Engineer: The target is an Rrf2 family transcriptional regulator from an Actinomycetota bacterium.

Target sequence: MERLSGMWGTSKSRWAVHLTRQSDYGVRAVLHLANLTYGDVVQTREIAAQESIPAKYLPSIIRTLARAGLIRTMRGNQGGVTLARPPEEINLREVIEAIEGPIVLVQCMKGPSQCAHEDDCTFLPVCEDIQGMMVSQLESTTFADLASGVDVKTRDAVKSASPGRKRSPRTVGRGGGSQLGPVT

Starting minibinder: DKEIDEELRRIRRERFRRIYERFEKLVEQLEKRLYEAMEKGVNPEHLEILLEMLEAFPAFARFFRRLAKDN

Co-folded model of the target and the binder:
């Protein structure tokens, strides 16, 4: 174990996988939204503050996630962001790939079976198998799974540990707070 | 309330911790396959490609470890 880790523990040149802090921040942003009631709209600055995301990175991350159909942005005085799909329909692969591009572990898997070395069929199946295990792990983990560590019974038990009136008002501007407006 | 928020953060950290542990186990499986390939006489140029793959799994493990640590 440790011998092989020592053999390739040094980072020389990355060929396939590039995981930046922007992916970290993107996962946090989507998870923040997944922990809300589906459909809730929150301001971008609230996400940045609560998830400790530097404000300079968040606009481009939001734009990227919106372009990928993972969140929706809303303009206006009470504008913000919300999930574009239910959290059980969003997985880790989608968020990471939206930010970093397709997950490809080695160069020869980036396109039609192109290898920089000899065509050696004993090698390609190993690469495909390993990439498949990584991708399957990411695809099988939804943002509902990441958020669902708090089931109804657990949430109720935690709320019961703090009795009394604990209903905090929601300050997220959902269409001005009234759909029917001030007609009445 | 602070107590509910702290419990939710603890649960999130545990979820991310389990993910990075799974990626560490995948590194062990890849190392085993690399050893098996080396015993069969792997071309040295193919060894470099396999070593590139072994960087990807630790990168993901470190990524999820950061998420667990920072949440």
């Amino acid at each position: 174990m440790e011998r092989l880790s020592g053999m390739w523990g040094t980072s020389k040149s990355r060929w396939a996988v590039h995981l930046t802090r922007q992916s970290d921040y993107g996962v946090r942003a989507v998870l923040h939204l997944a922990n809300l009631t589906y459909g809730d709209v929150v301001q971008t600055r609230e996400i940045a503050a609560q998830e400790s995301i530097p404000a300079k990175y968040l606009p481009s991350i939001i734009r990227t996630l919106a372009r990928a159909g993972l969140i929706r942005t809303m303009r206006g005085n009470q504008g913000g962001v919300t999930l574009a799909r239910p959290p059980e329909e969003i997985n880790l692969r989608e968020v990471i790939e939206a930010i970093e591009g397709p997950i490809v572990l080695v160069q020869c898997m980036k396109g039609p079976s192109q290898c920089a070395h000899e065509d050696d069929c004993t090698f390609l199946p190993v690469c495909e198998d390993i990439q498949g295990m990584m991708v399957s792990q990411l695809e099988s983990t939804t943002f509902a799974d990441l958020a669902s560590g708090v089931d109804v019974k657990t949430r109720d038990a935690v709320k019961s540990a703090s009795p009394g009136r604990k209903r905090s008002p929601r300050t997220v501007g959902r269409g001005g707070g009234s759909q029917l407006g001030p007609v009445t | 309330d602070k107590e509910i928020d702290e419990e939710l953060r603890r649960i999130r950290r545990e979820r991310f911790r389990r993910i990075y542990e799974r990626f560490e186990k995948l590194v062990e499986q890849l190392e085993k396959r690399l050893y098996e390939a080396m015993e069969k006489g792997v071309n040295p140029e193919h060894l470099e490609i396999l070593l590139e793959m072994l960087e990807a799994f630790p990168a993901f493990a470190r990524f999820f470890r950061r998420l667990a640590k920072d949440n």

How does the binder sit?

Analyst: All structures and binding effects here are computed, not measured. The binder lays two helices across a largely helical, hydrophobic surface. From helix 1, F16 rests on target V27, L31 and L146, and F23 on target M134, Q137 and L138. Helix 2 adds F57, F60, F63 and F64, over a stretch running from target I130 to V27. Around them, binder R12, R33, R66 and D70 form salt bridges with target E51, D129, D24 and R28, respectively.

Engineer: What happens with Q29N and L34R in helix 1, together with F57E in helix 2?

Analyst: This variant is expected to be a much weaker binder, and it has no reliable docked position. Binder Q29 and L34 only graze the target, whereas F57 lies against target I130 and M134. Putting a charge on that nonpolar patch is a plausible cause, but the replacements are not separated.

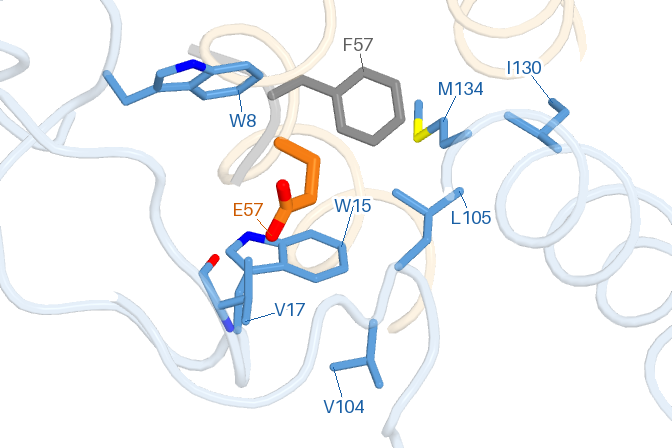
F57E near target V17, L105, I130 and M134, with the old side chain gray, the new one orange and target residues blue. Dashes in these pictures mark polar contacts in a single prediction; the discussion ignores those that don't recur across predictions.

Engineer: And L26Q in helix 1, with F57D and D70L in helix 2?

Analyst: The combination is predicted to be severely damaging, again with no trustworthy pose. It makes the binder's nonpolar contacts with target M133, I130 and M134 polar and removes the partner of target R28. Any of these could contribute, so the starting design remains the current lead.

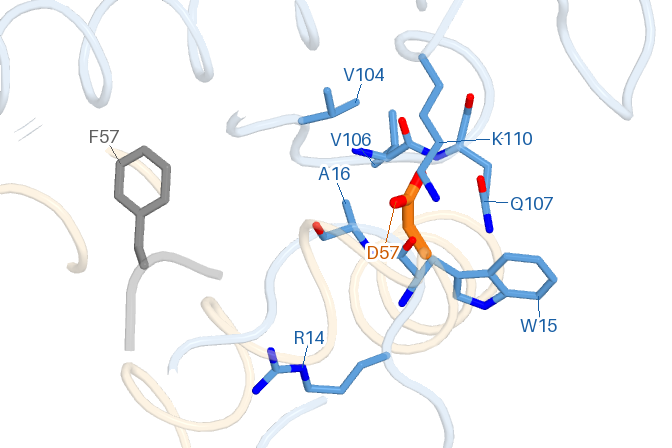
F57D, with the variant overlaid on the earlier pose, near target W15, V104, V106 and Q107.

Engineer: What about A59V alone, in helix 2?

Analyst: It is predicted to be tolerated, with no real gain, and is not kept. Alanine hardly reaches target L19, while the larger valine settles against it. The pose also moves, bringing binder I19 onto target T141 and ending the packing of binder E45 on target H117, so gains and losses may cancel.

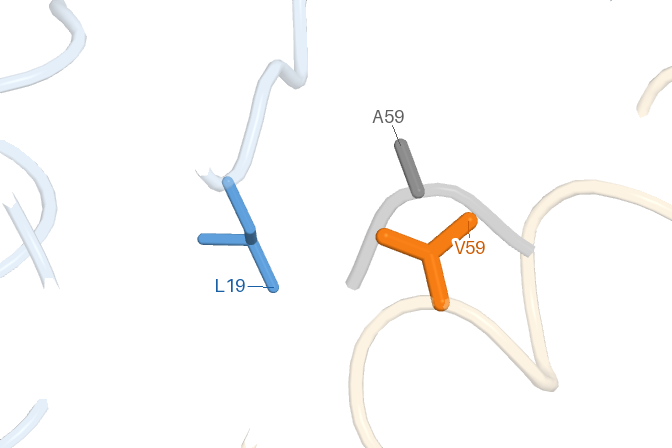
A59V beside target L19.

Engineer: How does F60L, in the same helix, fare?

Analyst: Predicted affinity is lower. The phenylalanine spans target V17, L19, I103, M134 and L138, but leucine retains only M134. The binder shifts, gaining contacts near its N-terminus while losing others, including the salt bridge to target E51. Leucine is hydrophobic too, so the site probably needs the ring's size and shape.

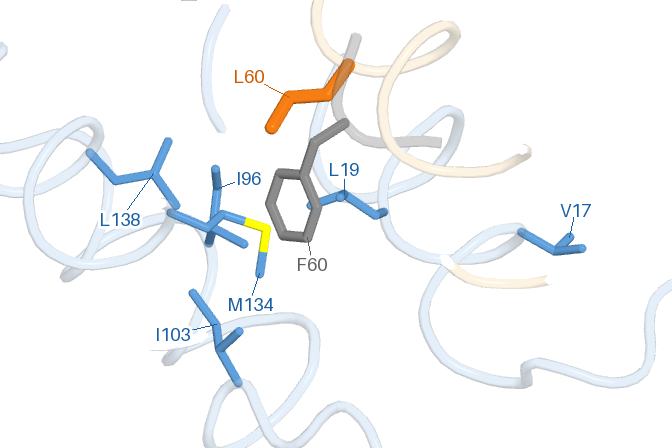
F60L among target V17, L19, I103, M134 and L138.

Engineer: What do L8I and L26M in helix 1 do alongside H46K in helix 2?

Analyst: Together they are predicted to be advantageous, and this variant becomes the current lead. Binder I8 meets target V150, where leucine had no lasting contact. The flexible M26 keeps target M133 and extends to Q137. Binder K46 gives up histidine's contact with target H117, stays on F123 and forms a salt bridge with D120. Each looks useful, but none can be credited individually.

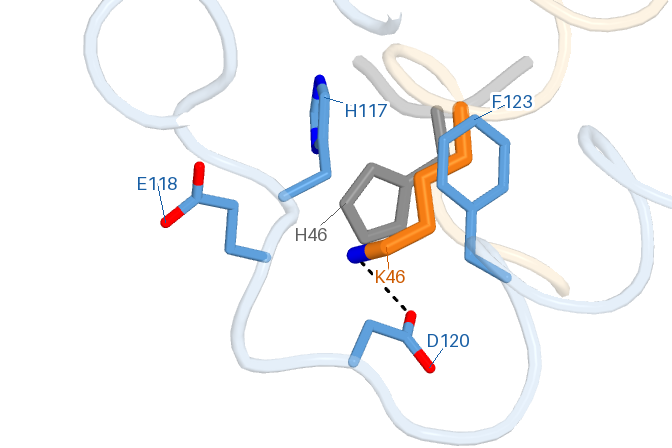
H46K with target H117, E118, D120 and F123.

Engineer: What does E31I in helix 1 do to that lead?

Analyst: It is predicted to be harmless but no improvement, so glutamate stays. In this background neither side chain holds a steady contact with the target, which probably leaves the added hydrophobic surface nothing to bury against.

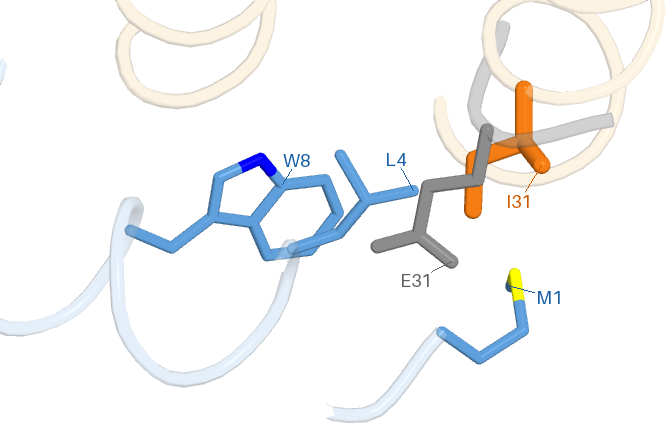
E31I near target M1, L4 and W8.

Engineer: And F63N, in helix 2?

Analyst: Predicted affinity is far lower, and no dependable pose emerges. The binder's ring covers target L19, S23, D24 and V27. Although some of those neighbours are polar, a small amide presumably cannot replace a broad face lying over the leucine and valine.

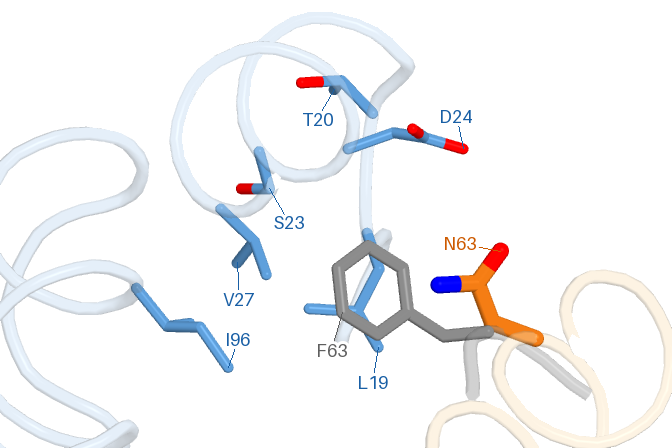
F63N, with the variant overlaid on the earlier pose, near target L19, S23, D24 and V27.

Engineer: What comes of I19L in the binder's helix 1?

Analyst: This variant is expected to be a much stronger binder and takes over as the current lead. Isoleucine only brushes target L92, Q137, T141 and L146, while leucine sits firmly against Q137 and T141. The pose adjusts, bringing binder M26, Q29 and L34 onto target M134, I130 and F123, respectively, at the cost of some other contacts. The two side chains are the same size, so moving the branch away from the backbone probably lets the helix seat better.

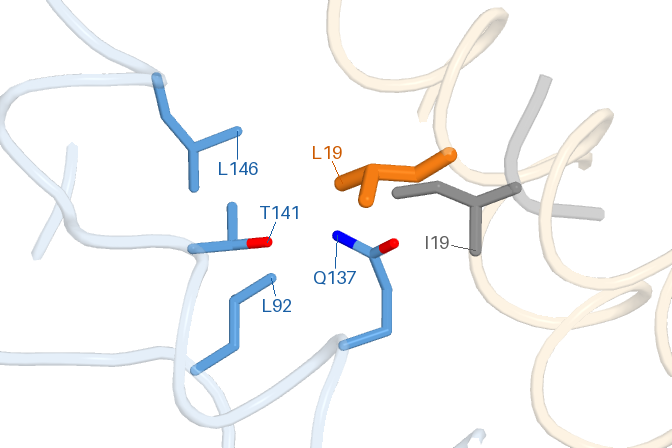
I19L with target L92, Q137, T141 and L146.

Engineer: How about F16D, roughly a turn earlier?

Analyst: It is predicted to be very harmful, leaving the binder's placement uncertain. Binder F16 nestles among target V27, L31 and L146. Aspartate would remove that packing and put a charge among nonpolar side chains, a likely double penalty.

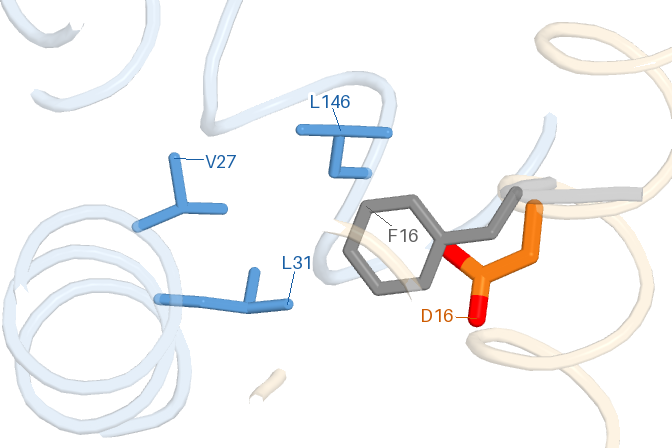
F16D, with the variant overlaid on the earlier pose, near target V27, L31 and L146.

Engineer: And A37D, toward the end of helix 1?

Analyst: Predicted affinity is essentially unchanged, and alanine stays. Aspartate keeps alanine's contact with target F123 and adds a hydrogen bond to target T122. Meanwhile binder Q29, K46 and I49 lose packing, which may offset the new bond.

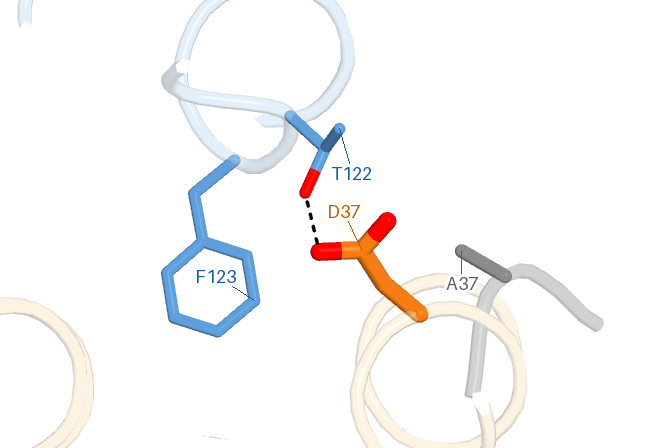
A37D beside target T122 and F123.

Engineer: What is the effect of R62H in helix 2?

Analyst: The variant is expected to be a far weaker binder. Neither arginine nor histidine contacts the target consistently, so the position's own contacts do not explain this. Elsewhere, binder F57 loses target V106 and Q131 and binder I49 loses target F123, while helix 1 gains a little. The effect may be indirect.

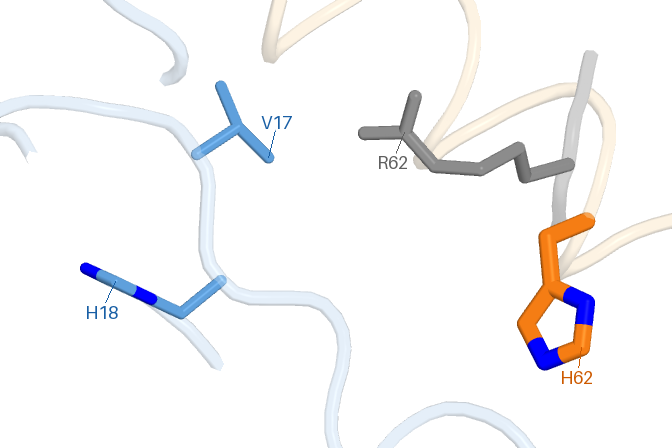
R62H near target V17 and H18.

Engineer: What about R15F in helix 1?

Analyst: It is predicted to be tolerated, without benefit, and is not carried forward. Arginine leans on target L146, and the ring spreads further, over T141, D145, L146 and G149. Binder R12 gains a hydrogen bond to target N35, while binder E45 loses packing on target H117. A wider footprint does not necessarily raise predicted affinity.

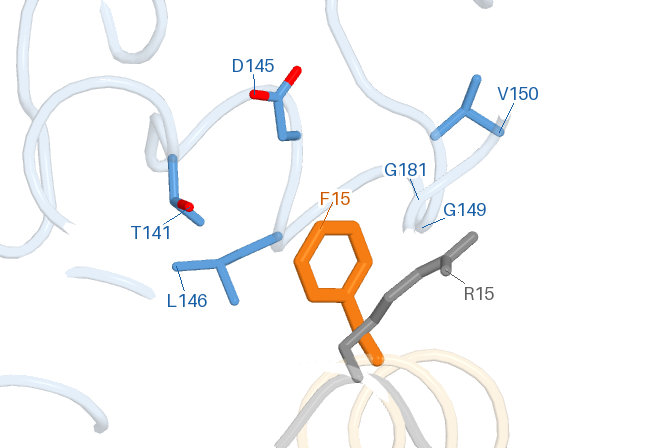
R15F with target T141, D145, L146 and G149.

Engineer: How does A59V fare on the current lead?

Analyst: Here it is predicted to be helpful, and the variant becomes the new lead. Alanine just skims target V17 and L19, and valine again fills the space against L19, even though binder E45 loses its hold on target H117. The same replacement makes no difference in the starting design, so its value seems to depend on the other replacements now present, perhaps through the adjusted pose.

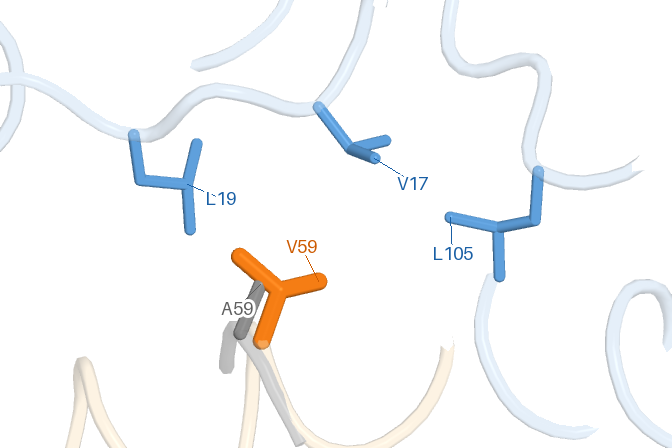
A59V with target V17, L19 and L105.

Engineer: And R12T, in helix 1?

Analyst: Predicted affinity stays about level, so arginine is retained. The shorter threonine loses the salt bridge to target E51 and scarcely reaches target L31. Binder D70 also loses its bridge to target R28, which binder L67 now touches. These peripheral charge pairs appear to contribute little overall.

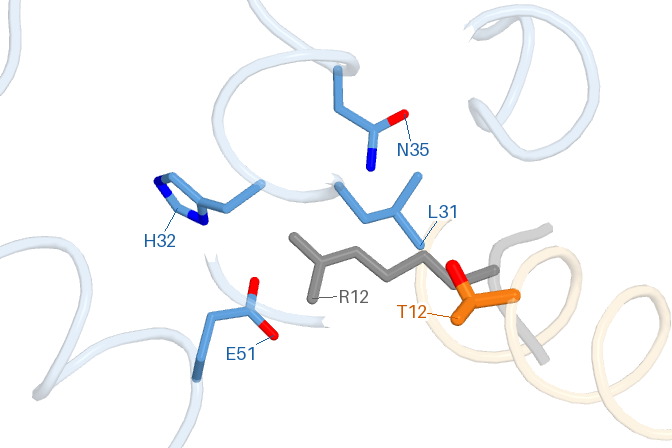
R12T near target L31, H32, N35 and E51.

Engineer: What about E7R in helix 1, with A56G and D70Q in helix 2?

Analyst: The set is predicted to be damaging and is dropped. Binder R7 merely grazes target V150, where glutamate had no steady contact, and position 56 touches the target only lightly either way. Binder Q70 avoids the like charge of target D24 but trades the salt bridge with R28 for simple packing. Glycine may also loosen the helix, though no single replacement can be blamed.

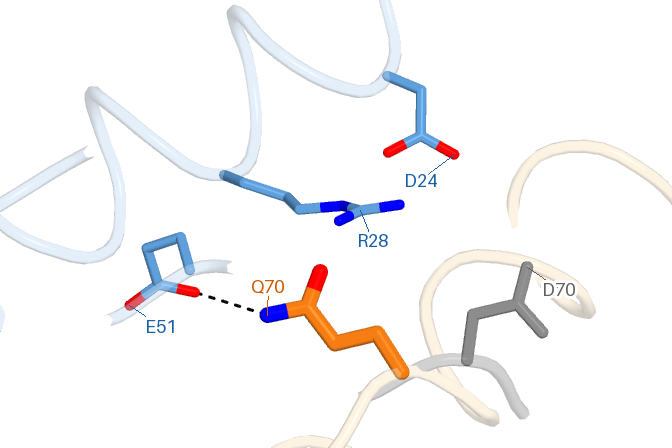
D70Q with target D24, R28 and E51.

Engineer: What does I11G do in helix 1?

Analyst: It is expected to give a weaker binder. Isoleucine only lightly touches target S148 and V150, and glycine has no stable contact. The pose moves, and although binder R9 gains a salt bridge to target E51, binder M26, Q29 and R33 lose packing further along. With so little direct contact at stake, glycine's poor helix propensity is a reasonable suspect.

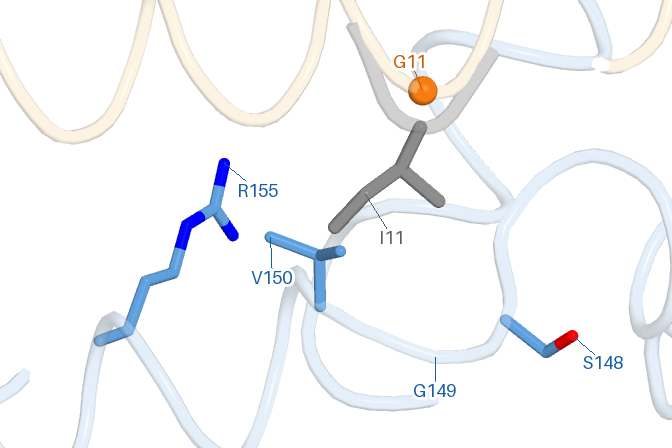
I11G near target S148, G149, V150 and R155.

Engineer: And M26F, in the same helix?

Analyst: Predicted affinity is much lower. Both side chains contact target M133, M134 and Q137, but the binder shifts, so that its L34 leaves target F123 and V126 and its M53 leaves target F123. The rigid ring may prop the helices away where methionine can bend to fit.

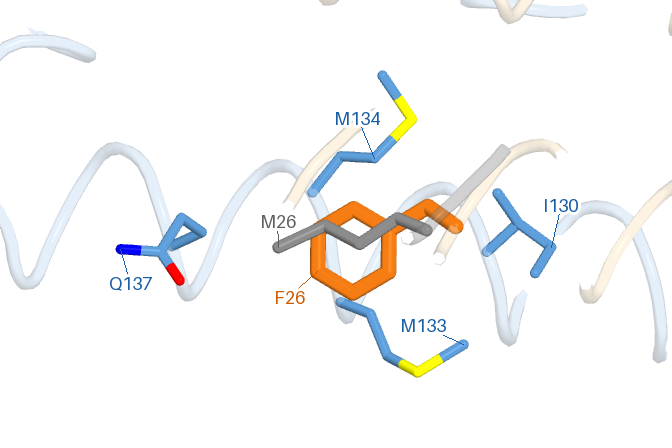
M26F among target I130, M133, M134 and Q137.

Engineer: What happens with L19T in the binder's helix 1?

Analyst: It is predicted to be highly damaging, with no convincing bound arrangement. Threonine is smaller and more polar than the leucine resting on target Q137 and T141. Like isoleucine, it also branches next to the backbone, so the comparisons at this position all point to leucine's shape and reach.

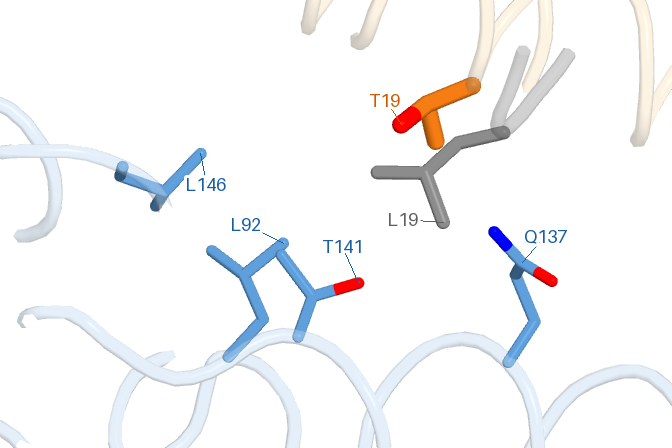
L19T near target L92, Q137, T141 and L146.

Engineer: Which design is best overall?

Analyst: The one carrying L8I, I19L, L26M, H46K and A59V. It is expected to be a much stronger binder than the start, and its modelled interface is confident.

Final sequence: DKEIDEEIRRIRRERFRRLYERFEKMVEQLEKRLYEAMEKGVNPEKLEILLEMLEAFPVFARFFRRLAKDN

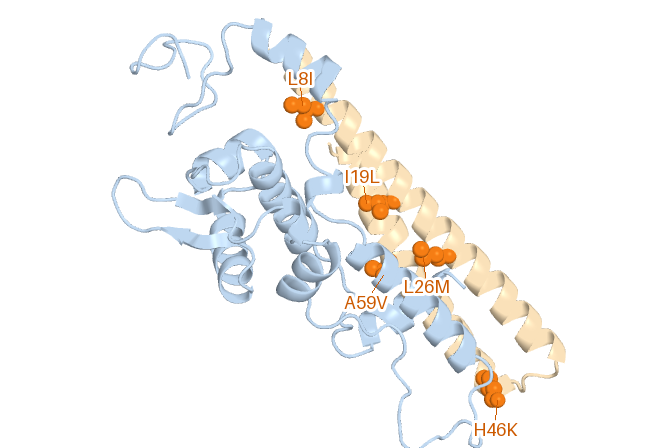
The whole final complex, with the target pale blue, the binder pale orange and side chains that differ from the start as orange spheres.

Engineer: So what does this target want from a binder?

Analyst: The predictions favor a hydrophobic face built on large aromatic side chains: binder F16 on target V27, L31 and L146, F60 on target L19, I103, M134 and L138, and F63 on target L19 and V27. Binder F57 probably belongs with them, though it is replaced only in combinations. Binder F23 and F64 also pack here but go untested.

Between the rings, the predictions favor close fit over bulk: leucine at binder position 19 against target Q137 and T141, flexible methionine rather than phenylalanine at 26 against target M133 and M134, and, in the improved background, valine at 59 against target L19. Binder I8 on target V150 and K46 paired with target D120 are favored as a group with M26.

Binder positions 12, 15, 31 and 37 accept quite different chemistry with little predicted change. The modelled results argue against shrinking the core rings or making them polar, against threonine at 19 and against glycine at 11. They also favor keeping R62, even though it makes no steady contact with the target.